# Nanobody replacements against a Nocardioides YybH family protein

Target, a YybH family protein from Nocardioides (possibly one domain): MNDLPDTEQSAVAAVSLAWKAAYNARDVEAVAALYNDDAVLSVPGMPHLQGRGAIADFFRARIELAAGADLRVEDVPLGPVVVSGDLAWQWQTFEMVHGTKGVVGNGALCTLFRRVSGSWLIAGDISNLAEPRVDLYAHVAALP

Starting nanobody (numbered sequentially): EVQLVESGGGLVQAGGSLRLSCVASGIILRLMQVAWYRQPPGNERDWVATIIATLTLYADSVKGRFTVSRDNAKNTLYLQMNSLEPEDTATYYCWDFFLNIWGQGTLVTVSS

Computed backbone of the complex, before any changes:
Amino acid sequence: MNDLPDTEQSAVAAVSLAWKAAYNARDVEAVAALYNDDAVLSVPGMPHLQGRGAIADFFRARIELAAGADLRVEDVPLGPVVVSGDLAWQWQTFEMVHGTKGVVGNGALCTLFRRVSGSWLIAGDISNLAEPRVDLYAHVAALP
Amino acid sequence: EVQLVESGGGLVQAGGSLRLSCVASGIILRLMQVAWYRQPPGNERDWVATIIATLTLYADSVKGRFTVSRDNAKNTLYLQMNSLEPEDTATYYCWDFFLNIWGQGTLVTVSS
């Protein structure tokens, strides 16, 4: 009775919020724990990754880059969480934000979720960059 | 201006080795996600390897034969290619994900 559709939508959205908080806190293990053990990650510039272990390795590297370049992620829902049984998805936009230079890049992602043993986890994650702001991003990566 | 420049290509016999270089200017390479791609004659570009911080990833076709490394003092990415086969013949490019920029490429020809 207490698991109404909007209650499940909130539970799924909480996973996305936990992901952002963990990523920006540079907590690799917390990010990885939000993925199913057989999850798939598809990000631009490389083939897809399969499994929580490979995904953890990727985020360890990406978080190291982000910390070194003083970048964090902000995200905003692009549409509602859609829940159907034990599956859900959500479209979002994201921004890469530099500590003093503001937004230096953005993109969109779709996150797929699966409920397993009562808990929602990320089953898959696919993203792209919008038309890259090459001129703006170069300022973040430029030699001092 | 930001540039990536590949070098080190050439003609080599099957079983031989080459080391390719990708020199970056205008950016700090170690803060970037950089990949090697190759384009065989008459074909599409294929992913070869990616480096993100200390994480390296390889296409199945080159695992165990190719190694990516970086020299931060020289702002240079390397691709060490061992046990070369004729199907490794291609123009090799380095590519930066964040800026979406490509080098001009360096040709590798592996003779049988």

All structures, gains, losses and ties described here were computed rather than measured.

## Step 1: G26→W and F98→Q

In the nanobody, G26 (CDR1) grazed target A142, and F98 (CDR3) rested against target Y137. The variant ranked far lower, had no reliable pose and was discarded. Added bulk or the loss of an aromatic contact could have been responsible.

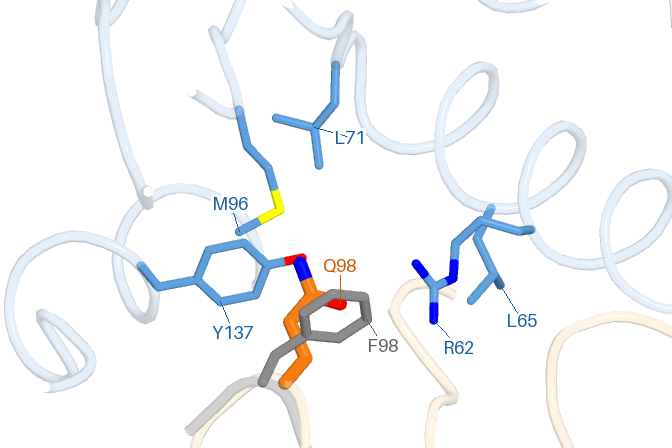
F98→Q overlaid on the parent pose near target R62, L65 and Y137, with old side chains gray, new ones orange and target residues blue. Only one of the repeated predictions is pictured each time, with dashes for its possible hydrogen bonds; only those that persist from model to model count as bonds in the text.

## Step 2: A53→P and L57→F

In CDR2, A53 lay against target helix residues A61, E64 and L65, while L57 touched target M46. The pair ranked far below the parent sequence and was dropped. No dependable pose emerged, possibly because proline strained the loop.

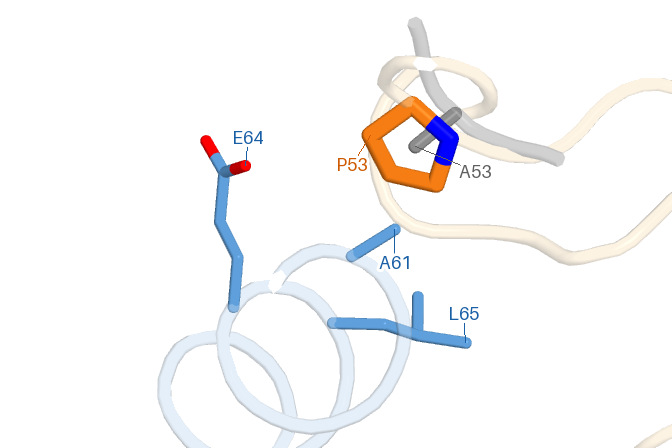
A53→P beside target A61, E64 and L65.

## Step 3: Q33→M and I52→L

Q33 (CDR1) hydrogen-bonded to target R62, and I52 (CDR2) met target F58, A61 and L65. A weaker binder was expected, so the parent sequence stayed. L52 kept those contacts and added target R62, while M33 touched target M46. Losing the hydrogen bond to the arginine was a plausible cost.

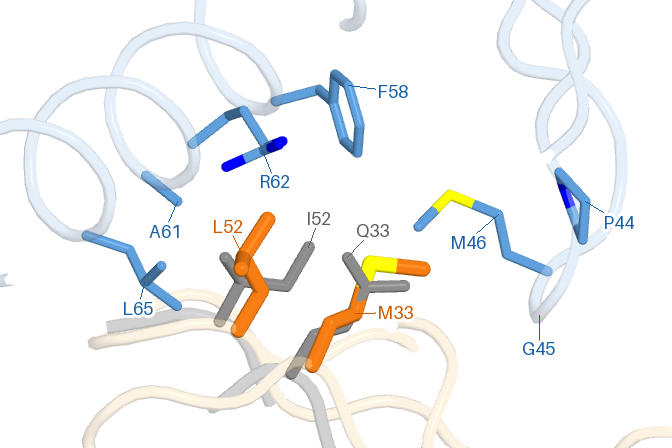
Q33→M and I52→L among target M46, F58, A61, R62 and L65.

## Step 4: L55→A and F98→K

L55 (CDR2) covered target D57 and A61, and F98 contacted target Y137. This variant ranked much lower and was set aside. Its placement was uncertain, but both replacements removed hydrophobic surface that may have anchored the nanobody.

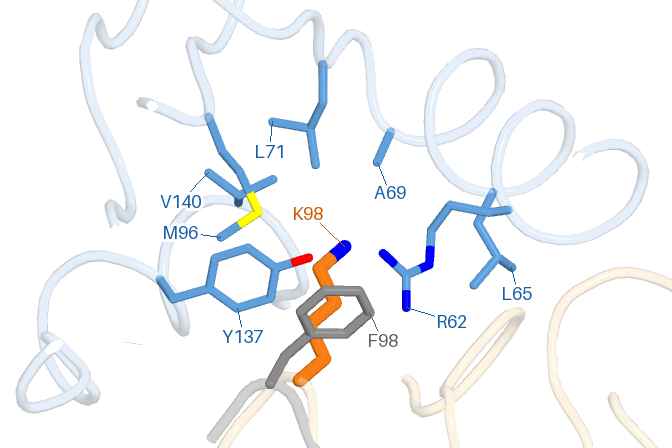
F98→K overlaid on the parent pose near target R62, L71, M96 and Y137.

## Step 5: I52→A and F97→Y

I52 sat against target F58, A61 and L65, and F97 (CDR3) against target P44 and L129. The result was expected to be a much weaker binder and was not kept. No convincing pose was found; alanine may have been too small to support the helix contact.

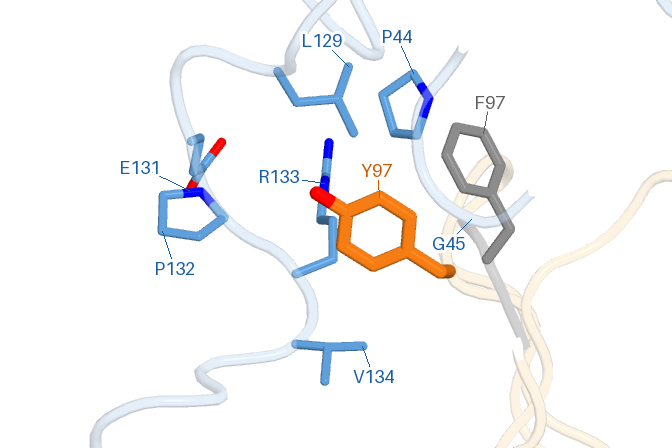
F97→Y near target P44, L129 and R133.

## Step 6: Q33→E and F97→Y

Q33 had its hydrogen bond to target R62, and F97 its contacts with target P44 and L129. The variant ranked higher and became the parent sequence.

E33 formed a salt bridge with target R62 and touched target L65. Y97 preserved the old packing and added a backbone hydrogen bond with target R133, although binder L57 lost target M46. Charge pairing probably helped, but neither replacement was tested alone. The tolerance of tyrosine here pointed to I52→A as the likelier problem in step 5.

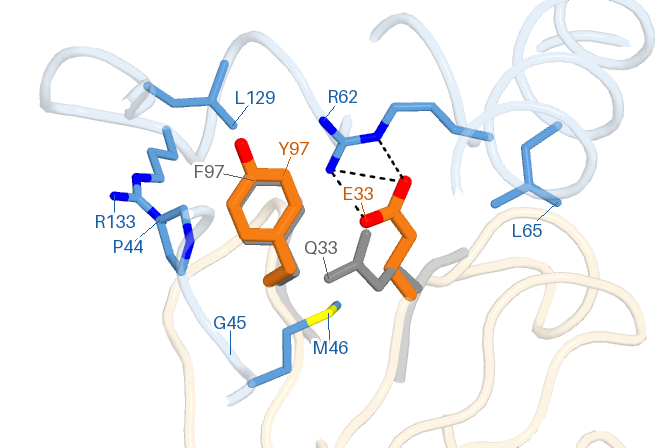
Q33→E and F97→Y with target P44, R62, L65, L129 and R133.

## Step 7: L55→I and Y97→Q

L55 contacted target D57 and A61, while Y97 engaged target P44, L129 and R133. Ranking far lower, the variant was abandoned. It lacked a reliable pose, perhaps because glutamine could not supply a ring's broad packing surface, though the altered branching at position 55 may also have mattered.

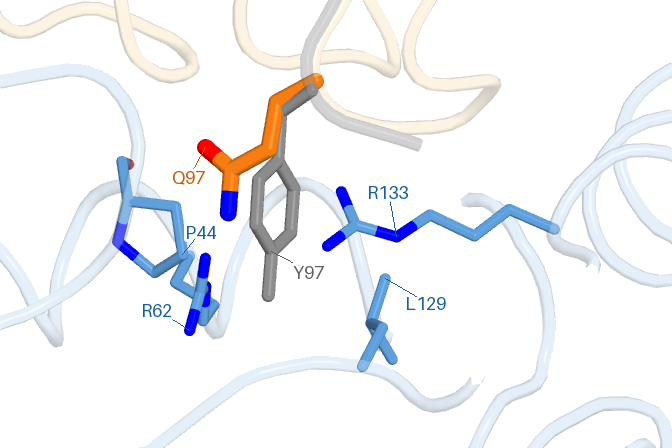
Y97→Q overlaid on the parent pose near target P44, R62, L129 and R133.

## Step 8: M32→L and I52→V

M32 (CDR1) only brushed target L65, whereas I52 packed against target F58, A61 and L65. The ranking was essentially unchanged, and the parent sequence was retained.

L32 remained peripheral, and V52 touched target A61 and R62. Binder L57 regained target M46, binder W95 reached target L129, and binder Y97 hydrogen-bonded to target R62. These gains may have offset valine's smaller footprint.

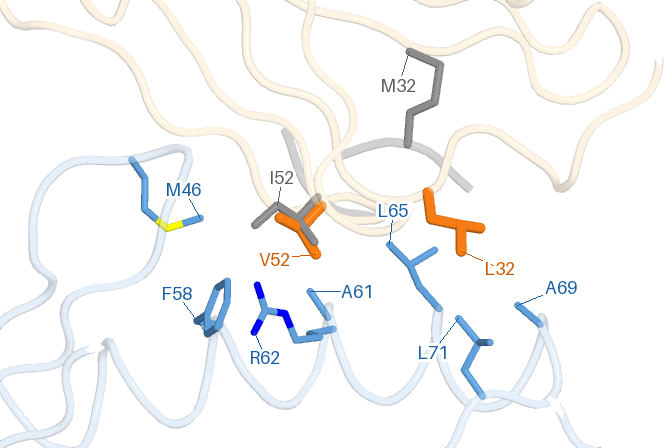
M32→L and I52→V near target F58, A61, R62 and L65.

## Step 9: Y97→D and F98→P

Y97 engaged target P44, L129 and R133, and F98 lay against target M96 and Y137. A far weaker binder was expected, and neither replacement was kept. No pose could be trusted; removing two adjacent rings probably stripped CDR3 of much of its packing.

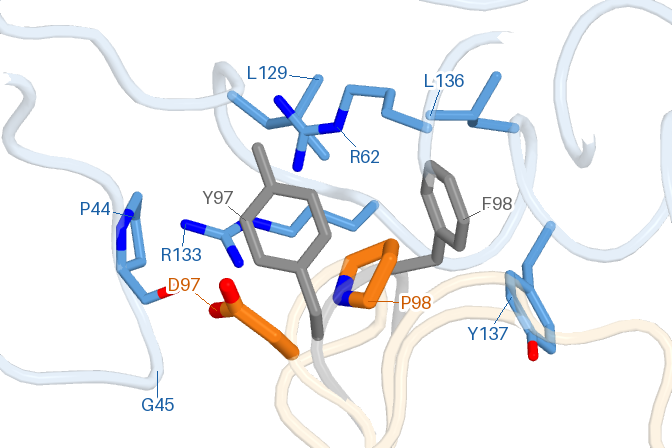
Y97→D and F98→P overlaid on the parent pose near target P44, L129 and Y137.

## Step 10: I28→P and I52→V

I28 (CDR1) made only glancing contact with target A141 and L143, and I52 met target F58, A61 and L65. This combination ranked above the parent sequence and succeeded it.

P28 merely skimmed target V140 and L143, and V52 rested on target A61. Binder I27, L57 and W95 picked up target V140, M46 and L129, respectively. Because valine had also appeared in the neutral step 8, proline may have helped by shaping CDR1; its own contacts did not explain the gain.

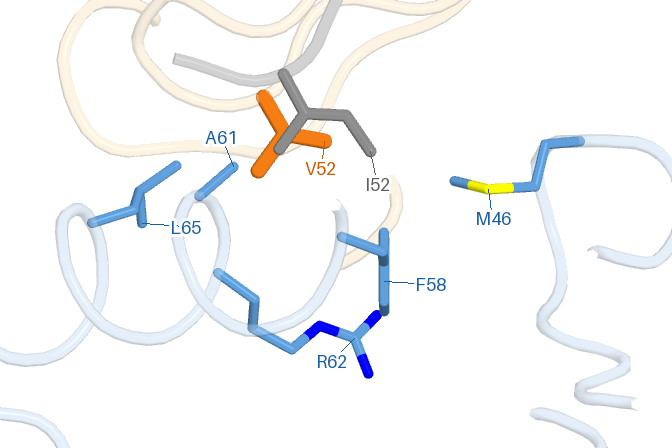
I52→V beside target F58, A61, R62 and L65.

## Step 11: L57→F and L99→Y

L57 touched target M46, and L99 (CDR3) lay against L136, Y137 and V140 near the target's C-terminus. The variant was expected to be a stronger binder and became the parent sequence.

F57 spread across target loop residues M46, P47 and L49. Y99 changed partners, hydrogen-bonding to target K101 and packing against target V104. Elsewhere, binder L31, W47 and F98 gained target G68, G45 and R62, respectively, while binder I27 lost target V140, L55 lost target F58, and F98 lost target V104. The larger rings seemed to suit both patches, though their contributions were not separated. Phenylalanine's acceptance also cast suspicion on A53→P in step 2.

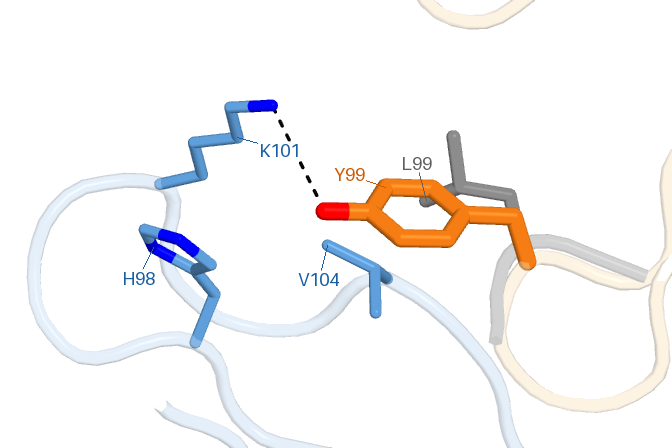
L99→Y near target H98, K101 and V104, with the earlier binder overlaid on the new pose.

## Step 12: V52→I and T54→D

In CDR2, V52 contacted target A61 and R62, while T54 had no consistent partner. The variant ranked about level with the parent sequence, which stayed in place. I52 added target F58 and L65, and D54 made no lasting contact. Packing beyond valine's reach apparently offered little, unless the aspartate masked a benefit.

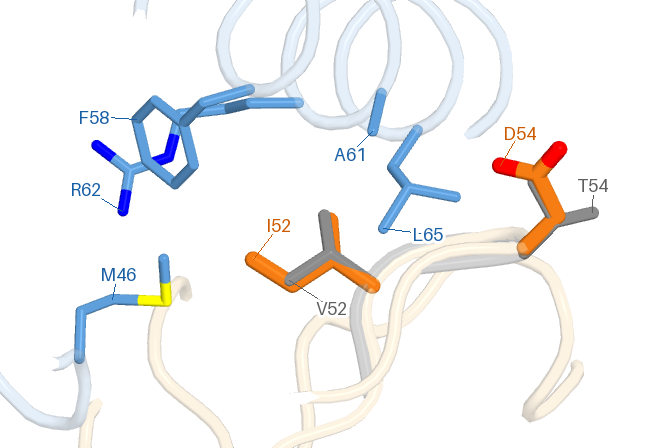
V52→I and T54→D near target F58, A61, R62 and L65.

## Step 13: F98→Y and N100→I

F98 was by now nestled among target R62, L65, A66, L71 and M96. N100 (CDR3) touched target L129 and hydrogen-bonded to the backbone of target A130. The pair ranked far lower and was discarded.

Y98 retained only target L71 and M96, and I100 only target L129. Binder framework residue Y37 also lost its hydrogen bond to the backbone of target G45. The added hydroxyl may have fitted poorly in a largely nonpolar site, and isoleucine's side chain could not hydrogen-bond.

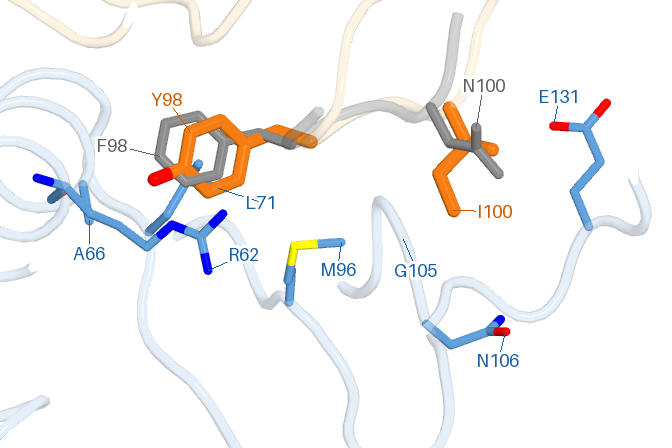
F98→Y and N100→I near target R62, A66, L71 and M96.

## Step 14: M32→L and F98→V

M32 grazed target L65, and F98 occupied the site lined by target R62, L65, A66, L71 and M96. This variant was expected to be a much weaker binder and was dropped. It had no credible pose. Since M32→L had been tolerated in step 8, the likelier cause was valine's inability to fill the phenylalanine's space.

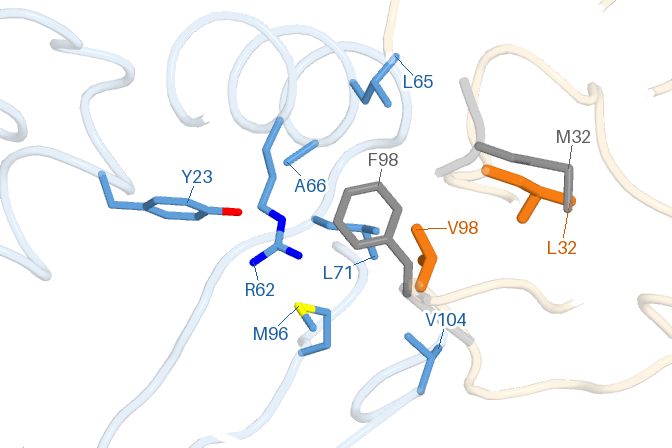
M32→L and F98→V overlaid on the parent pose near target L65, L71 and M96.

## Step 15: R30→V and Y97→V

R30 (CDR1) scarcely reached target L65. Y97 packed against target P44, R62, M96 and L129 and hydrogen-bonded to that arginine. The replacements ranked far lower, leaving the parent sequence unchanged. V30 stayed marginal, and V97 only brushed target R62 and L129, suggesting that the missing ring and hydroxyl were the main loss.

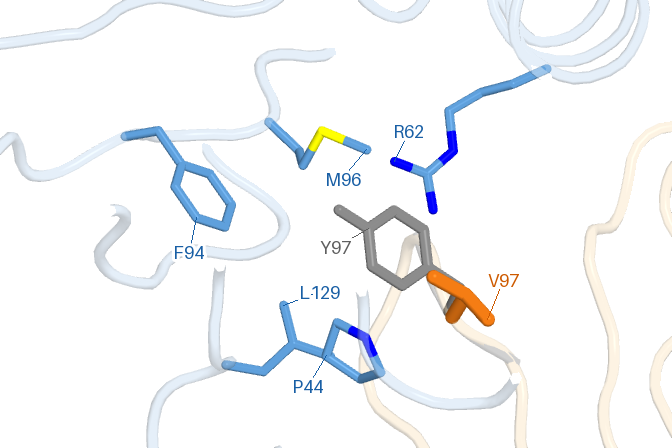
Y97→V among target P44, R62, M96 and L129.

## Final design and target preferences

The best design came from step 11 and carried I28→P, Q33→E, I52→V, L57→F, F97→Y and L99→Y. It ranked far higher than the starting nanobody, and its interface was predicted with confidence.

Final sequence: EVQLVESGGGLVQAGGSLRLSCVASGIPLRLMEVAWYRQPPGNERDWVATIVATLTFYADSVKGRFTVSRDNAKNTLYLQMNSLEPEDTATYYCWDYFYNIWGQGTLVTVSS

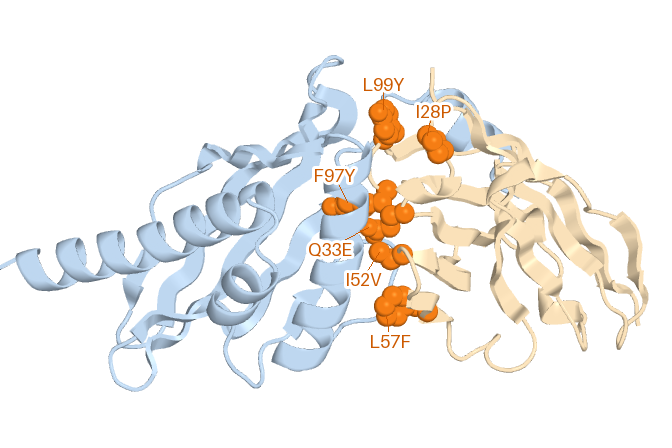
The final complex, with the target pale blue, the binder pale orange and side chains differing from the start as orange spheres.

The predictions favored an aromatic CDR3: Y97 against target P44, R62, M96 and L129, F98 between the target helix and L71 and M96, and Y99 beside target K101 and V104. Target R62 was best served by an acidic partner, binder E33, together with a hydrogen bond from binder Y97. The helix around target A61 suited aliphatic side chains, with valine or isoleucine at binder position 52, supported by A53 and L55. The target's M46–L49 loop accommodated a ring at binder position 57. Binder Y37, W47 and T50 hydrogen-bonded to the backbone of target G45, and binder N100 to that of target A130.

Although replacements were always tested in pairs, the predictions argued against nonaromatic residues at binder position 97 and every tested departure from F98, even tyrosine. More tentatively, they disfavored alanine at binder position 52, proline at 53, changes to L55, and nonpolar side chains at 33 or 100.